# Annotated walk-through: an antibody Fv against an STAS/SEC14 domain-containing protein

The target is an STAS/SEC14 domain-containing protein from Flavobacteriaceae.

Target sequence: MPLKLKHTLNRDYLKVEILGERTAGMEVAESKAIWKEISELVNRKQKTRVLALMKVQGRLPINSAFQIAESAKNLGWSQNYKLAVVAGSEAVLMNIRLSEMIMTNLGYEMKLFGSARMARKWLLSD

Starting antibody Fv, VH and VL: VH: QVQLVQSGAEVKKPGSSVKVSCKASGGTFDDYRISWVRQAPGQGLEWMGGINLEFGIQNYAQKFQGRVTITADESSAYMELSSLRSEDTAVYYCATIPEDDTHFPFPYWGQGTLVTVSS VL: DIQMTQSPSTLSASVGDRVTITCRASQNIFKYLAWYQQKPGKAPNLLIYKASTLQTGVPSRFSGSGSGTEFTLTISSLQPDDLATYYCQQILFMYTFGQGTKVEVK

Predicted structure:
Amino acid sequence: MPLKLKHTLNRDYLKVEILGERTAGMEVAESKAIWKEISELVNRKQKTRVLALMKVQGRLPINSAFQIAESAKNLGWSQNYKLAVVAGSEAVLMNIRLSEMIMTNLGYEMKLFGSARMARKWLLSD
Amino acid sequence: QVQLVQSGAEVKKPGSSVKVSCKASGGTFDDYRISWVRQAPGQGLEWMGGINLEFGIQNYAQKFQGRVTITADESSAYMELSSLRSEDTAVYYCATIPEDDTHFPFPYWGQGTLVTVSS
Amino acid sequence: DIQMTQSPSTLSASVGDRVTITCRASQNIFKYLAWYQQKPGKAPNLLIYKASTLQTGVPSRFSGSGSGTEFTLTISSLQPDDLATYYCQQILFMYTFGQGTKVEVK
Repeated sequence: MPLKLKHTLNRDYLKVEILGERTAGMEVAESKAIWKEISELVNRKQKTRVLALMKVQGRLPINSAFQIAESAKNLGWSQNYKLAVVAGSEAVLMNIRLSEMIMTNLGYEMKLFGSARMARKWLLSD
Repeated sequence: QVQLVQSGAEVKKPGSSVKVSCKASGGTFDDYRISWVRQAPGQGLEWMGGINLEFGIQNYAQKFQGRVTITADESSAYMELSSLRSEDTAVYYCATIPEDDTHFPFPYWGQGTLVTVSS
Repeated sequence: DIQMTQSPSTLSASVGDRVTITCRASQNIFKYLAWYQQKPGKAPNLLIYKASTLQTGVPSRFSGSGSGTEFTLTISSLQPDDLATYYCQQILFMYTFGQGTKVEVK
């Protein structure tokens, strides 16, 4: 698998790390598989706050960002979940910046950060 | 408030390398992103690449891939450009975004470092 | 690459004039657009981000508008201190800049 998922259960949230390199032409399929796996973890662990560290290489095409976001409900992602995404590099920020806008417009609570400390602070706020 | 101070102007021969430093006033960078942008005389601005200090991961604009190396320690960032040509004559800027602002453009810039490449 | 084209390249105006600078993107960049002012010998200074949000400390005579592929920077009443070159920058992917608009005050 070109993308790999690791997780750690914290008292207040689920922490996930997404690592690896996107396969050109498979970006949507790979992303859907990872986010389906995360959605299943969220449901099984009963945590509605998620901290996701993104350390993924490779470009995410703009069309792919729309396709992934539109699939959120079918992947089991609830509008009741709160998602903080930490981009590990400028390249990751560039690739997922649009996803924050799309997901927010679809009514999901998601915010993108360059800092894990700031992400956790936001994630745990009300 | 962060102030960025860069190393002084340099004159280099074609084929050599230059390493420009960028230091945070007060001794430490925030744990965020450092970018390098250059501007040739009379020309516009050109993003070269950046580094996320928290994770130590760099990325570079395609034009500079293979010639640029961006590094950092706790208080300083460095940009090294190799195989210099006369077209590399430019002012080189470092820019950073502090930890409390994840939006995207560059509010804080160093004063710039003129690098002149001539025979 | 997303190409950014500014117009005009050079602009002369009198103090008090309304000044408008445009920036066009080669593709939809939504609202991921910033404006910078650069005075001679100085680093760029951020004026506007997210197309229309003023950076802290920027005079209210500056405003930004637009989305998609066409964006505008407006100076409602030009001041002598506004002598500078202005750059747009897209931040959707790879941070490309426009070629600049030089504003000269008469």

Every structure and every outcome below is a computed prediction; no assay has tested whether any of these designs binds. Antibody residues are numbered sequentially along each chain.

## VH R33G with VH N59L

This candidate carries two swaps, R33G in CDR-H1 and N59L in CDR-H2. Introducing them together is predicted to lower binding to the target by a large margin, so the starting design remains the reference. There, VH Arg33 forms a salt bridge with target Glu90 and packs against Leu93, although it also sits near the like-charged Arg97. VH Asn59 uses its side chain to hydrogen-bond to the backbone of Glu90 and Ala91. The model gives no reliable placement for either new residue. A plausible reason is that both swaps remove polar groups that serve the start of this helix, but the pair cannot show which loss matters more.

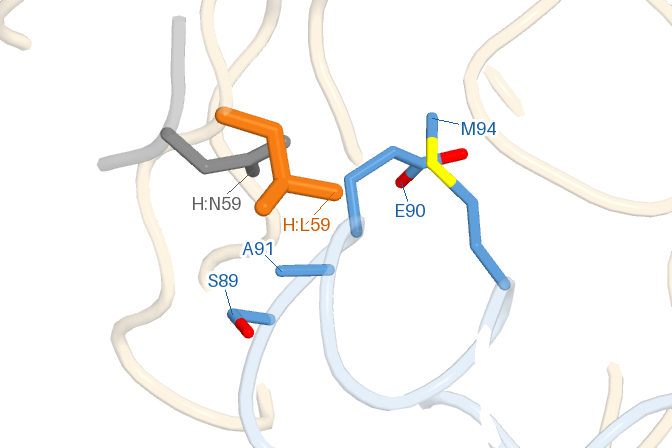
Close-up of VH N59L laid onto the earlier design's pose, with the old side chain gray, the new one orange and the target's Ser89, Glu90, Ala91 and Met94 blue. Only one of the repeated predictions is pictured each time, with dashes for its possible hydrogen bonds; only those that persist from model to model count as bonds in the text.

## VH F55Y with VH F104N

Here F55Y in CDR-H2 is combined with F104N in CDR-H3. Placed in the reference, the pair is predicted to shift binding strongly in the unfavorable direction, and the reference stands. VH Tyr55 keeps the packing that Phe55 has against target Val86 and Gly88, while position 104 shows no lasting target contact before or after. What disappears is elsewhere: VH Asn59 loses its hydrogen bonds to the backbone of Glu90 and Ala91. The contacts at the swapped positions therefore don't explain the size of the drop, and neither swap can be singled out.

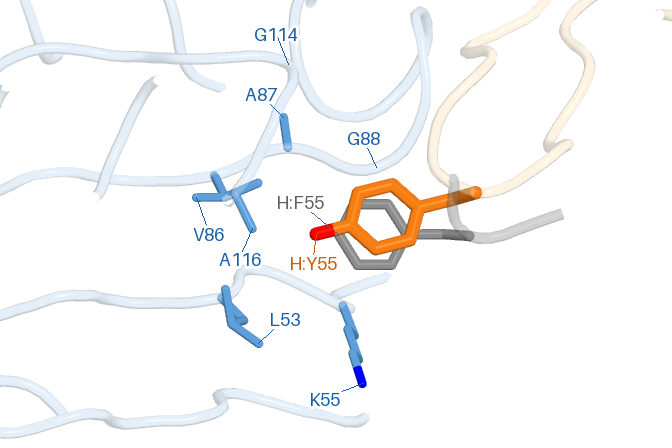
Close-up of VH F55Y, with the target's Leu53, Lys55, Val86, Ala87, Gly88, Gly114 and Ala116 drawn.

## VL F93L

The single swap in this candidate is F93L, in CDR-L3. In the computed complex it renders the binder less sticky toward the target, a plain loss rather than a large one, and the reference is kept. VL Phe93 packs against target Arg59 and Met94; VL Leu93 reaches the same two residues only weakly. The hydrogen bonds from VH Asn59 to the backbone of Glu90 and Ala91 also vanish, though that residue is unchanged. Leucine is still hydrophobic, so the likely shortfall is the size and flat ring of phenylalanine.

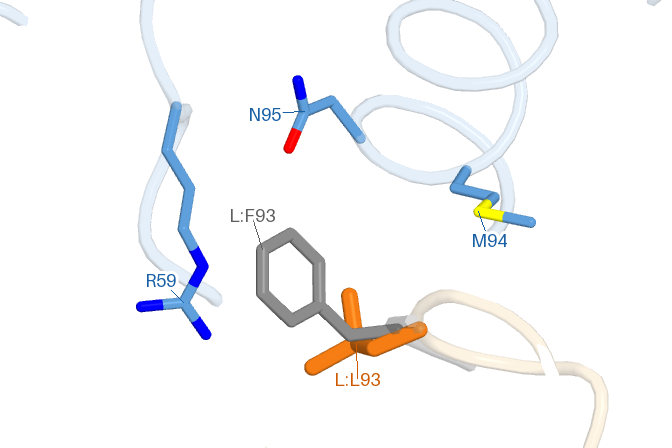
Close-up of VL F93L, with the target's Arg59, Met94 and Asn95 drawn.

## VH F55Y with VL Y32H

F55Y returns, this time alongside Y32H in CDR-L1. Introducing the two is expected to lower binding to the target, again plainly, and the reference does not change. VL Tyr32 begins with a side-chain hydrogen bond to the backbone of target Arg97 and packing against Arg97, Leu98 and Met101. VL His32 instead hydrogen-bonds to Asn105. The whole binder settles differently on the target, VH Tyr55 loses steady contact, and VH Asn59 again gives up its bonds to Glu90 and Ala91. Histidine is smaller than tyrosine and may fill this helical surface less well, but two swaps and a moved pose leave the cause open.

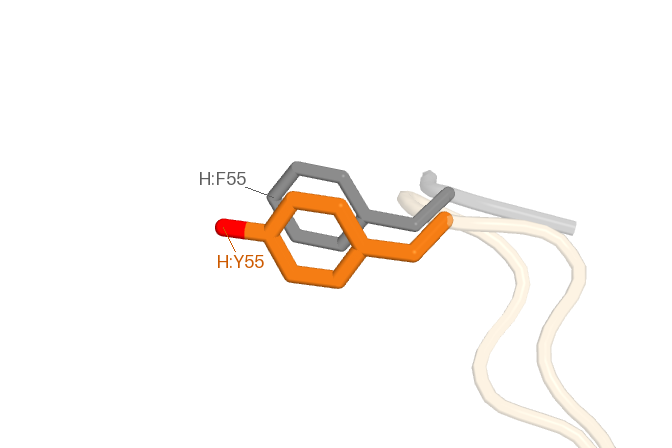
Close-up of VH F55Y with the old binder laid onto the new pose, where no target residue is close enough to be drawn.

## VL Y32K

This candidate tests position 32 of the light chain alone, with Y32K. Placed in the reference, the swap is predicted to disfavor binding heavily, so it is not carried forward. The tyrosine's contacts with target Arg97, Leu98 and Met101 are those just described, and the lysine's position is too uncertain to read. Charge offers a reasonable inference: lysine brings a positive group to a spot beside the positive Arg97, and gives up the aromatic ring as well.

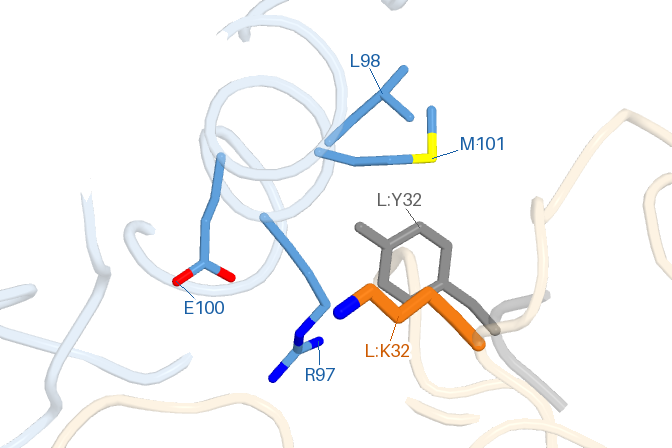
Close-up of VL Y32K laid onto the earlier design's pose, with the target's Arg97, Leu98, Glu100 and Met101 drawn.

## VL I91R with VL L92I

Two neighbors in CDR-L3 change together, I91R and L92I. The modelled binder becomes far less sticky toward the target, and the reference holds. VL Ile91 contributes through its own backbone, which hydrogen-bonds to target Arg97, while VL Leu92 packs its side chain on Leu98. Neither replacement has a dependable position in the model. Arginine at 91 would place like charge near Arg97, which probably hurts, yet the accompanying L92I keeps this from being a clean test.

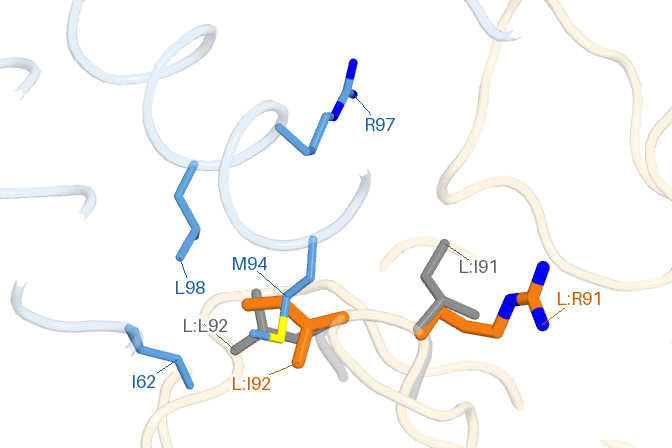
Close-up of VL L92I and VL I91R, with the target's Ile62, Met94, Arg97 and Leu98 drawn.

## VL F30G

F30G, in CDR-L1, is the only swap here. Introducing it is predicted to lower binding to the target severely, and the reference stays in place. VL Phe30 packs against three hydrophobic target residues, Phe66, Leu98 and Met101. Glycine has no side chain with which to replace that packing, and the model cannot place it with confidence. The lost hydrophobic contact is the likely cause, and with one swap there is no competing edit to blame.

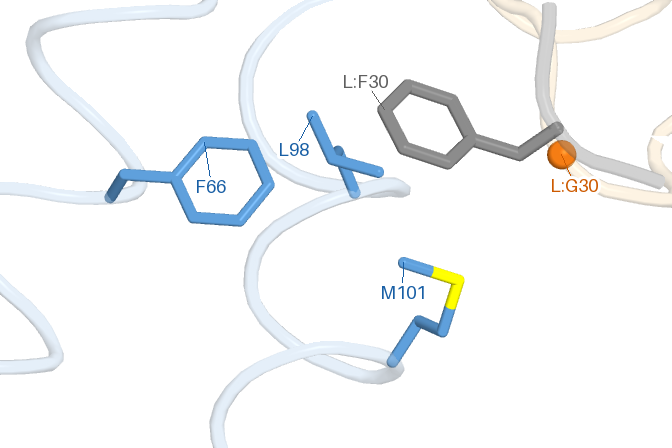
Close-up of VL F30G laid onto the earlier design's pose, with the target's Phe66, Leu98 and Met101 drawn.

## VL Y95T

This candidate makes one swap in CDR-L3, Y95T. Placed in the reference, it is predicted to shift binding sharply the unfavorable way, so the tyrosine stays. VL Tyr95 does two jobs: it hydrogen-bonds to target Glu90 and Arg97, and it packs against Glu90 and Met94. Threonine keeps a hydroxyl but is much smaller and has no ring, which may leave it unable to do both. Its actual contacts cannot be judged, because its modelled position is unreliable.

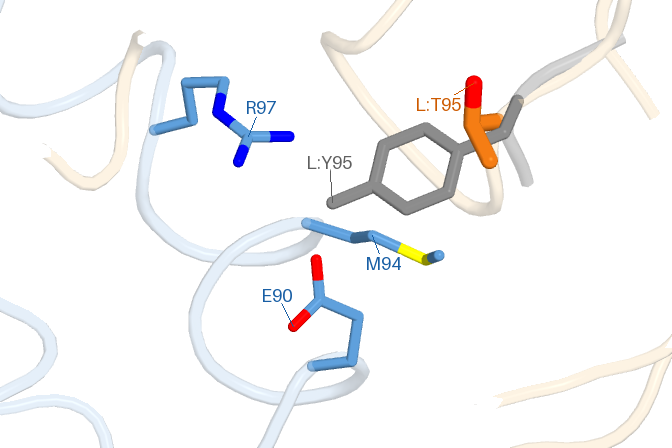
Close-up of VL Y95T laid onto the earlier design's pose, with the target's Glu90, Met94 and Arg97 drawn.

## VL M94F

The swap is M94F, next door in CDR-L3. In the computed complex it renders the binder stickier toward the target, and this design becomes the new reference. VL Met94 packs only on target Met94, which happens to share its number. VL Phe94 keeps that contact and adds Glu90 and Ala91, at the start of the same helix. The larger aromatic side chain probably covers more of this surface.

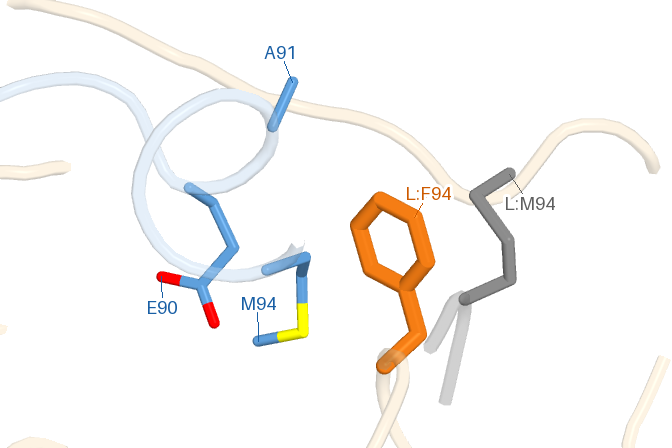
Close-up of VL M94F, with the target's Glu90, Ala91 and Met94 drawn.

## VH H103D

With VL Phe94 now in place, the next candidate adds H103D in CDR-H3. Introducing it is predicted to leave binding to the target essentially intact, and it is not carried forward. VH His103 hydrogen-bonds to target Glu100 and packs on it; VH Asp103 sits near the same residue with like charge. That looks unfavorable, yet no clear cost appears. VH Asn59 gains packing on Ala91, but the contacts don't establish that this makes up the difference.

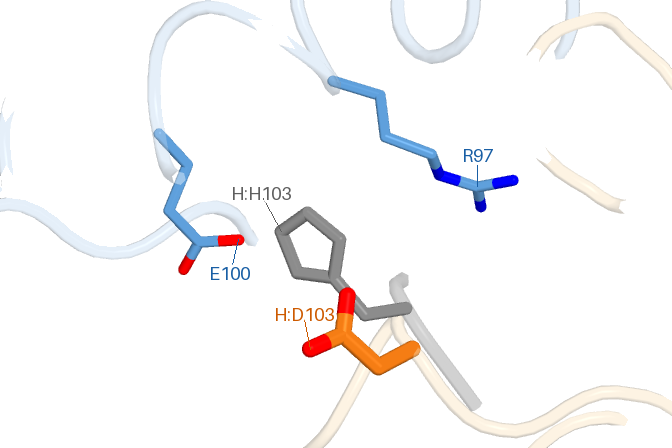
Close-up of VH H103D, with the target's Arg97 and Glu100 drawn.

## VL Y95R

Position 95 of the light chain is tried again, now as Y95R. Placed in the reference, the swap is predicted to weaken binding greatly, and the reference is unchanged. VL Tyr95 here hydrogen-bonds to target Glu90 and packs against Glu90 and Met94. Arginine is long and could in principle pair with Glu90, but the model finds no firm position for it. Threonine and arginine differ in size and charge; what both lack is the aromatic ring, which is therefore the likeliest shared cause.

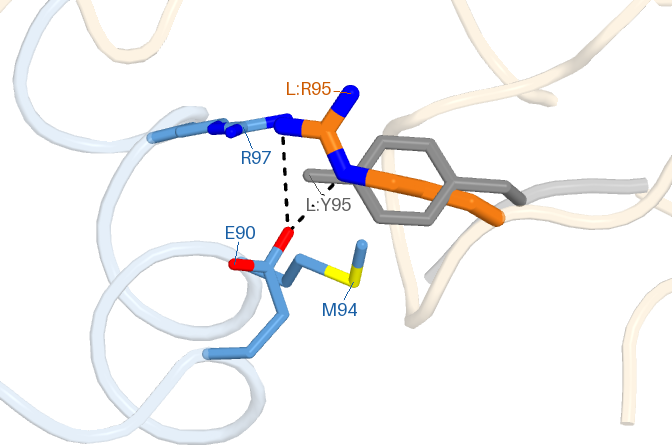
Close-up of VL Y95R, with the target's Glu90, Met94 and Arg97 drawn.

## VH F55Q

F55Q tests CDR-H2 position 55 by itself. The modelled binder turns out much less sticky toward the target, so Phe55 is retained. The phenylalanine packs on target Val86 and Gly88, whereas VH Gln55 makes only faint contact with those two and Gly114. A polar, non-aromatic side chain is probably a poor substitute for a hydrophobic ring here.

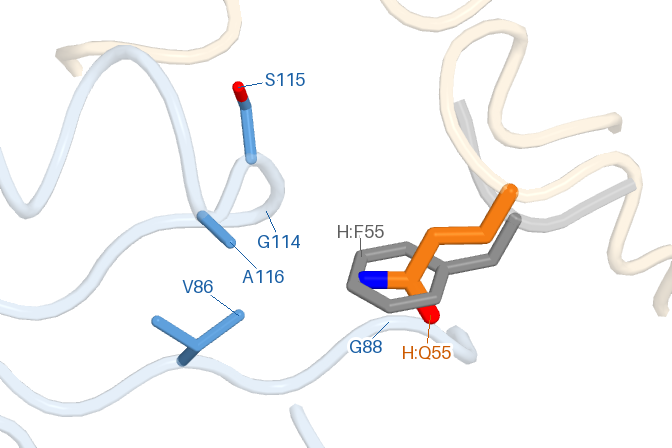
Close-up of VH F55Q, with the target's Val86, Gly88, Gly114, Ser115 and Ala116 drawn.

## VH R33V with VH F55V

This candidate puts valine at two heavy-chain positions, R33V and F55V. Introducing both is predicted to lower binding to the target by a wide margin, and neither is kept. VH Arg33 starts with its salt bridge to Glu90, and VH Phe55 with its packing on Val86 and Gly88. Neither valine is placed with any certainty. Valine cannot carry the charge that pairs with Glu90, and it is smaller than phenylalanine; either change could contribute, and the pair does not separate them.

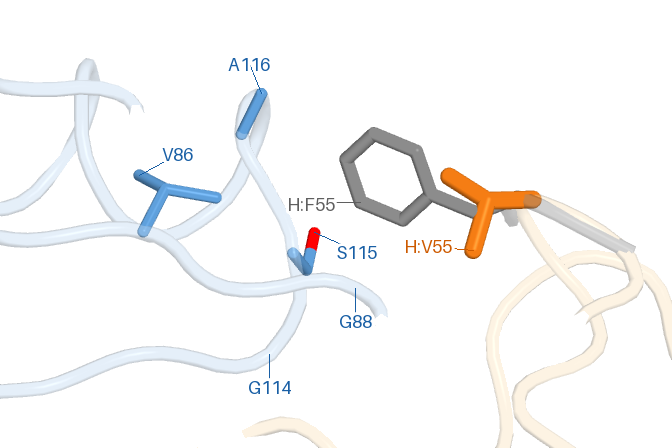
Close-up of VH F55V laid onto the earlier design's pose, with the target's Val86, Gly88, Gly114, Ser115 and Ala116 drawn.

## VH L53I with VL I91V

Two conservative swaps come together, L53I in CDR-H2 and I91V in CDR-L3. Placed in the reference, they are predicted to shift binding favorably, and the pair is carried forward as the new reference. VH position 53 has no steady target contact with either residue, and VL Val91 preserves the backbone hydrogen bond to target Arg97. Around them, VH Asp31 gains a hydrogen bond to Ser115 and VH Arg33 regains packing on Leu93, while VH Glu54 loses its contacts with Ser115. These exchanges don't clearly explain the gain, nor show which swap supplies it.

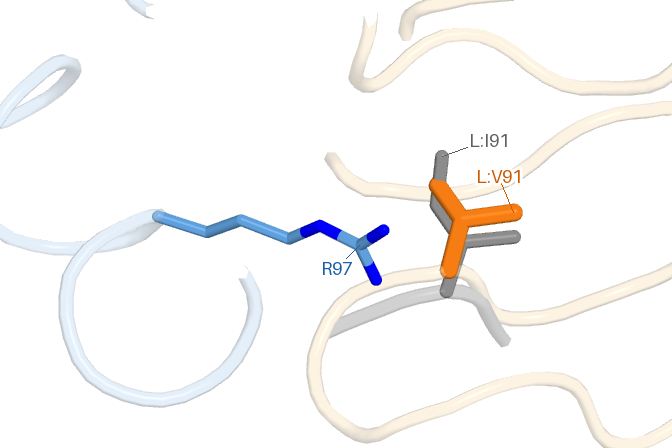
Close-up of VL I91V, with the target's Arg97 drawn.

## VH N52V

The swap is N52V, in CDR-H2. In the computed complex it renders the binder no more or less sticky toward the target, to within a small difference, and the reference stays as it is. VH Asn52 packs on target Gly88 and hydrogen-bonds through its side chain to the backbone of Gly114. VH Val52 cannot make that bond and packs on Ser89 instead. Packing by VH Ile57 on Gly88 and by VL Tyr95 on Glu90 is also lost. Why these losses cost so little is not evident from the contacts.

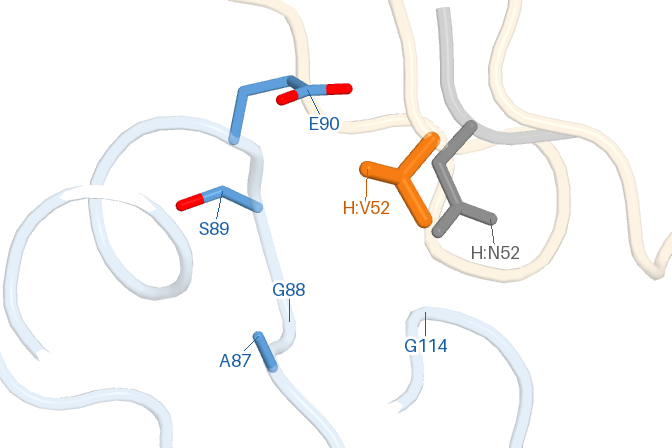
Close-up of VH N52V, with the target's Ala87, Gly88, Ser89, Glu90 and Gly114 drawn.

## VH N52V with VH T102G

N52V is tried again, now with T102G in CDR-H3. Introducing the pair is predicted to raise binding to the target, and both swaps are kept. VH Thr102 packs on target Leu112; VH Gly102 instead uses its backbone to hydrogen-bond to Arg97. The pose shifts, and VH Arg33 gains side-chain hydrogen bonds to the backbone of Ala87 and Gly114 while moving away from the like-charged Arg97. VH Asp31 trades Ser115 for Arg117. Since N52V alone changes little, T102G probably matters to the gain, perhaps because losing a side chain lets the loop settle differently. It is never tried without N52V, however.

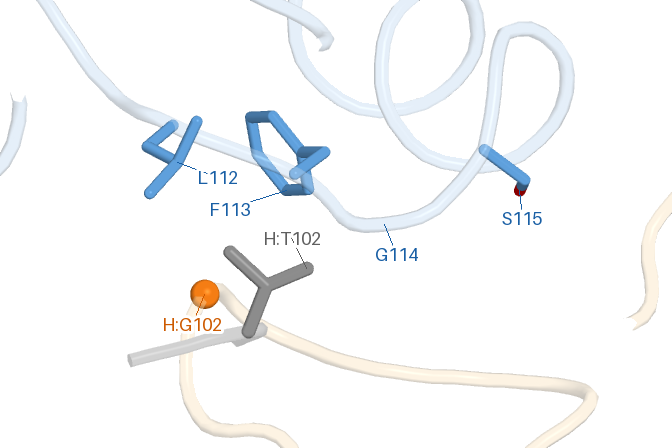
Close-up of VH T102G, with the target's Leu112, Phe113, Gly114 and Ser115 drawn.

## The best design

This last reference is the best design overall, predicted to bind far better than the start. It carries N52V, L53I and T102G in VH, and I91V and M94F in VL.

Final antibody Fv, VH and VL: VH: QVQLVQSGAEVKKPGSSVKVSCKASGGTFDDYRISWVRQAPGQGLEWMGGIVIEFGIQNYAQKFQGRVTITADESSAYMELSSLRSEDTAVYYCATIPEDDGHFPFPYWGQGTLVTVSS VL: DIQMTQSPSTLSASVGDRVTITCRASQNIFKYLAWYQQKPGKAPNLLIYKASTLQTGVPSRFSGSGSGTEFTLTISSLQPDDLATYYCQQVLFFYTFGQGTKVEVK

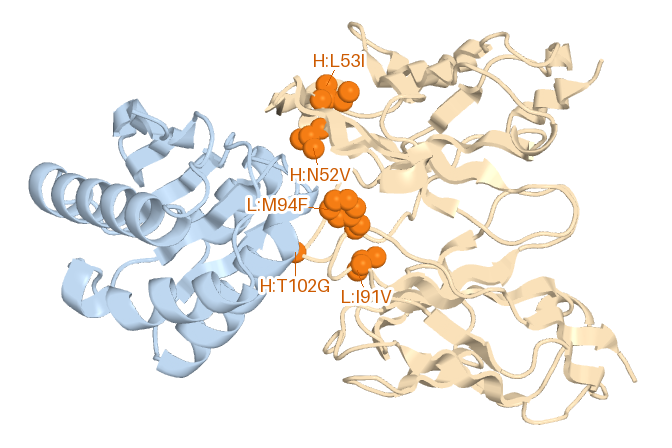
The whole final complex, with the target pale blue, the binder pale orange and the side chains that differ from the start shown as orange spheres.

## What this target wants from a binder

The predictions favor a light chain that lays aromatic side chains along the target helix running from Glu90 to Met101. VL Phe30 and Tyr95 have the clearest support, since every replacement tried alone there is heavily disfavored. VL Tyr32 also looks important: lysine alone fares badly, and histidine does worse in company with another swap. At VL 93, phenylalanine is preferred to leucine, and at VL 94, phenylalanine to methionine. VL 91 tolerates valine while its backbone bond to Arg97 persists; arginine there is best avoided, though it was tested only beside L92I.

On the heavy chain, the predictions favor a large hydrophobic ring at position 55, near Val86 and Gly88. Glutamine alone is strongly disfavored, while tyrosine and valine appear only in losing pairs. Arg33 suits the acidic Glu90, and Asn59 suits the exposed backbone nearby, but neither is tested alone. Position 52 accepts valine, and glycine at 102 looks helpful in that setting. The final model also pairs VH Asp31 and Glu99 with the basic Arg117, a sensible match of charges that no swap probes.

The main things to avoid are extra positive charge near Arg97 and small or polar replacements for the rings that pack on the target. Contact lists have limits as a guide: H103D places like charges close together at no clear predicted cost, and L53I belongs to an improved pair without touching the target.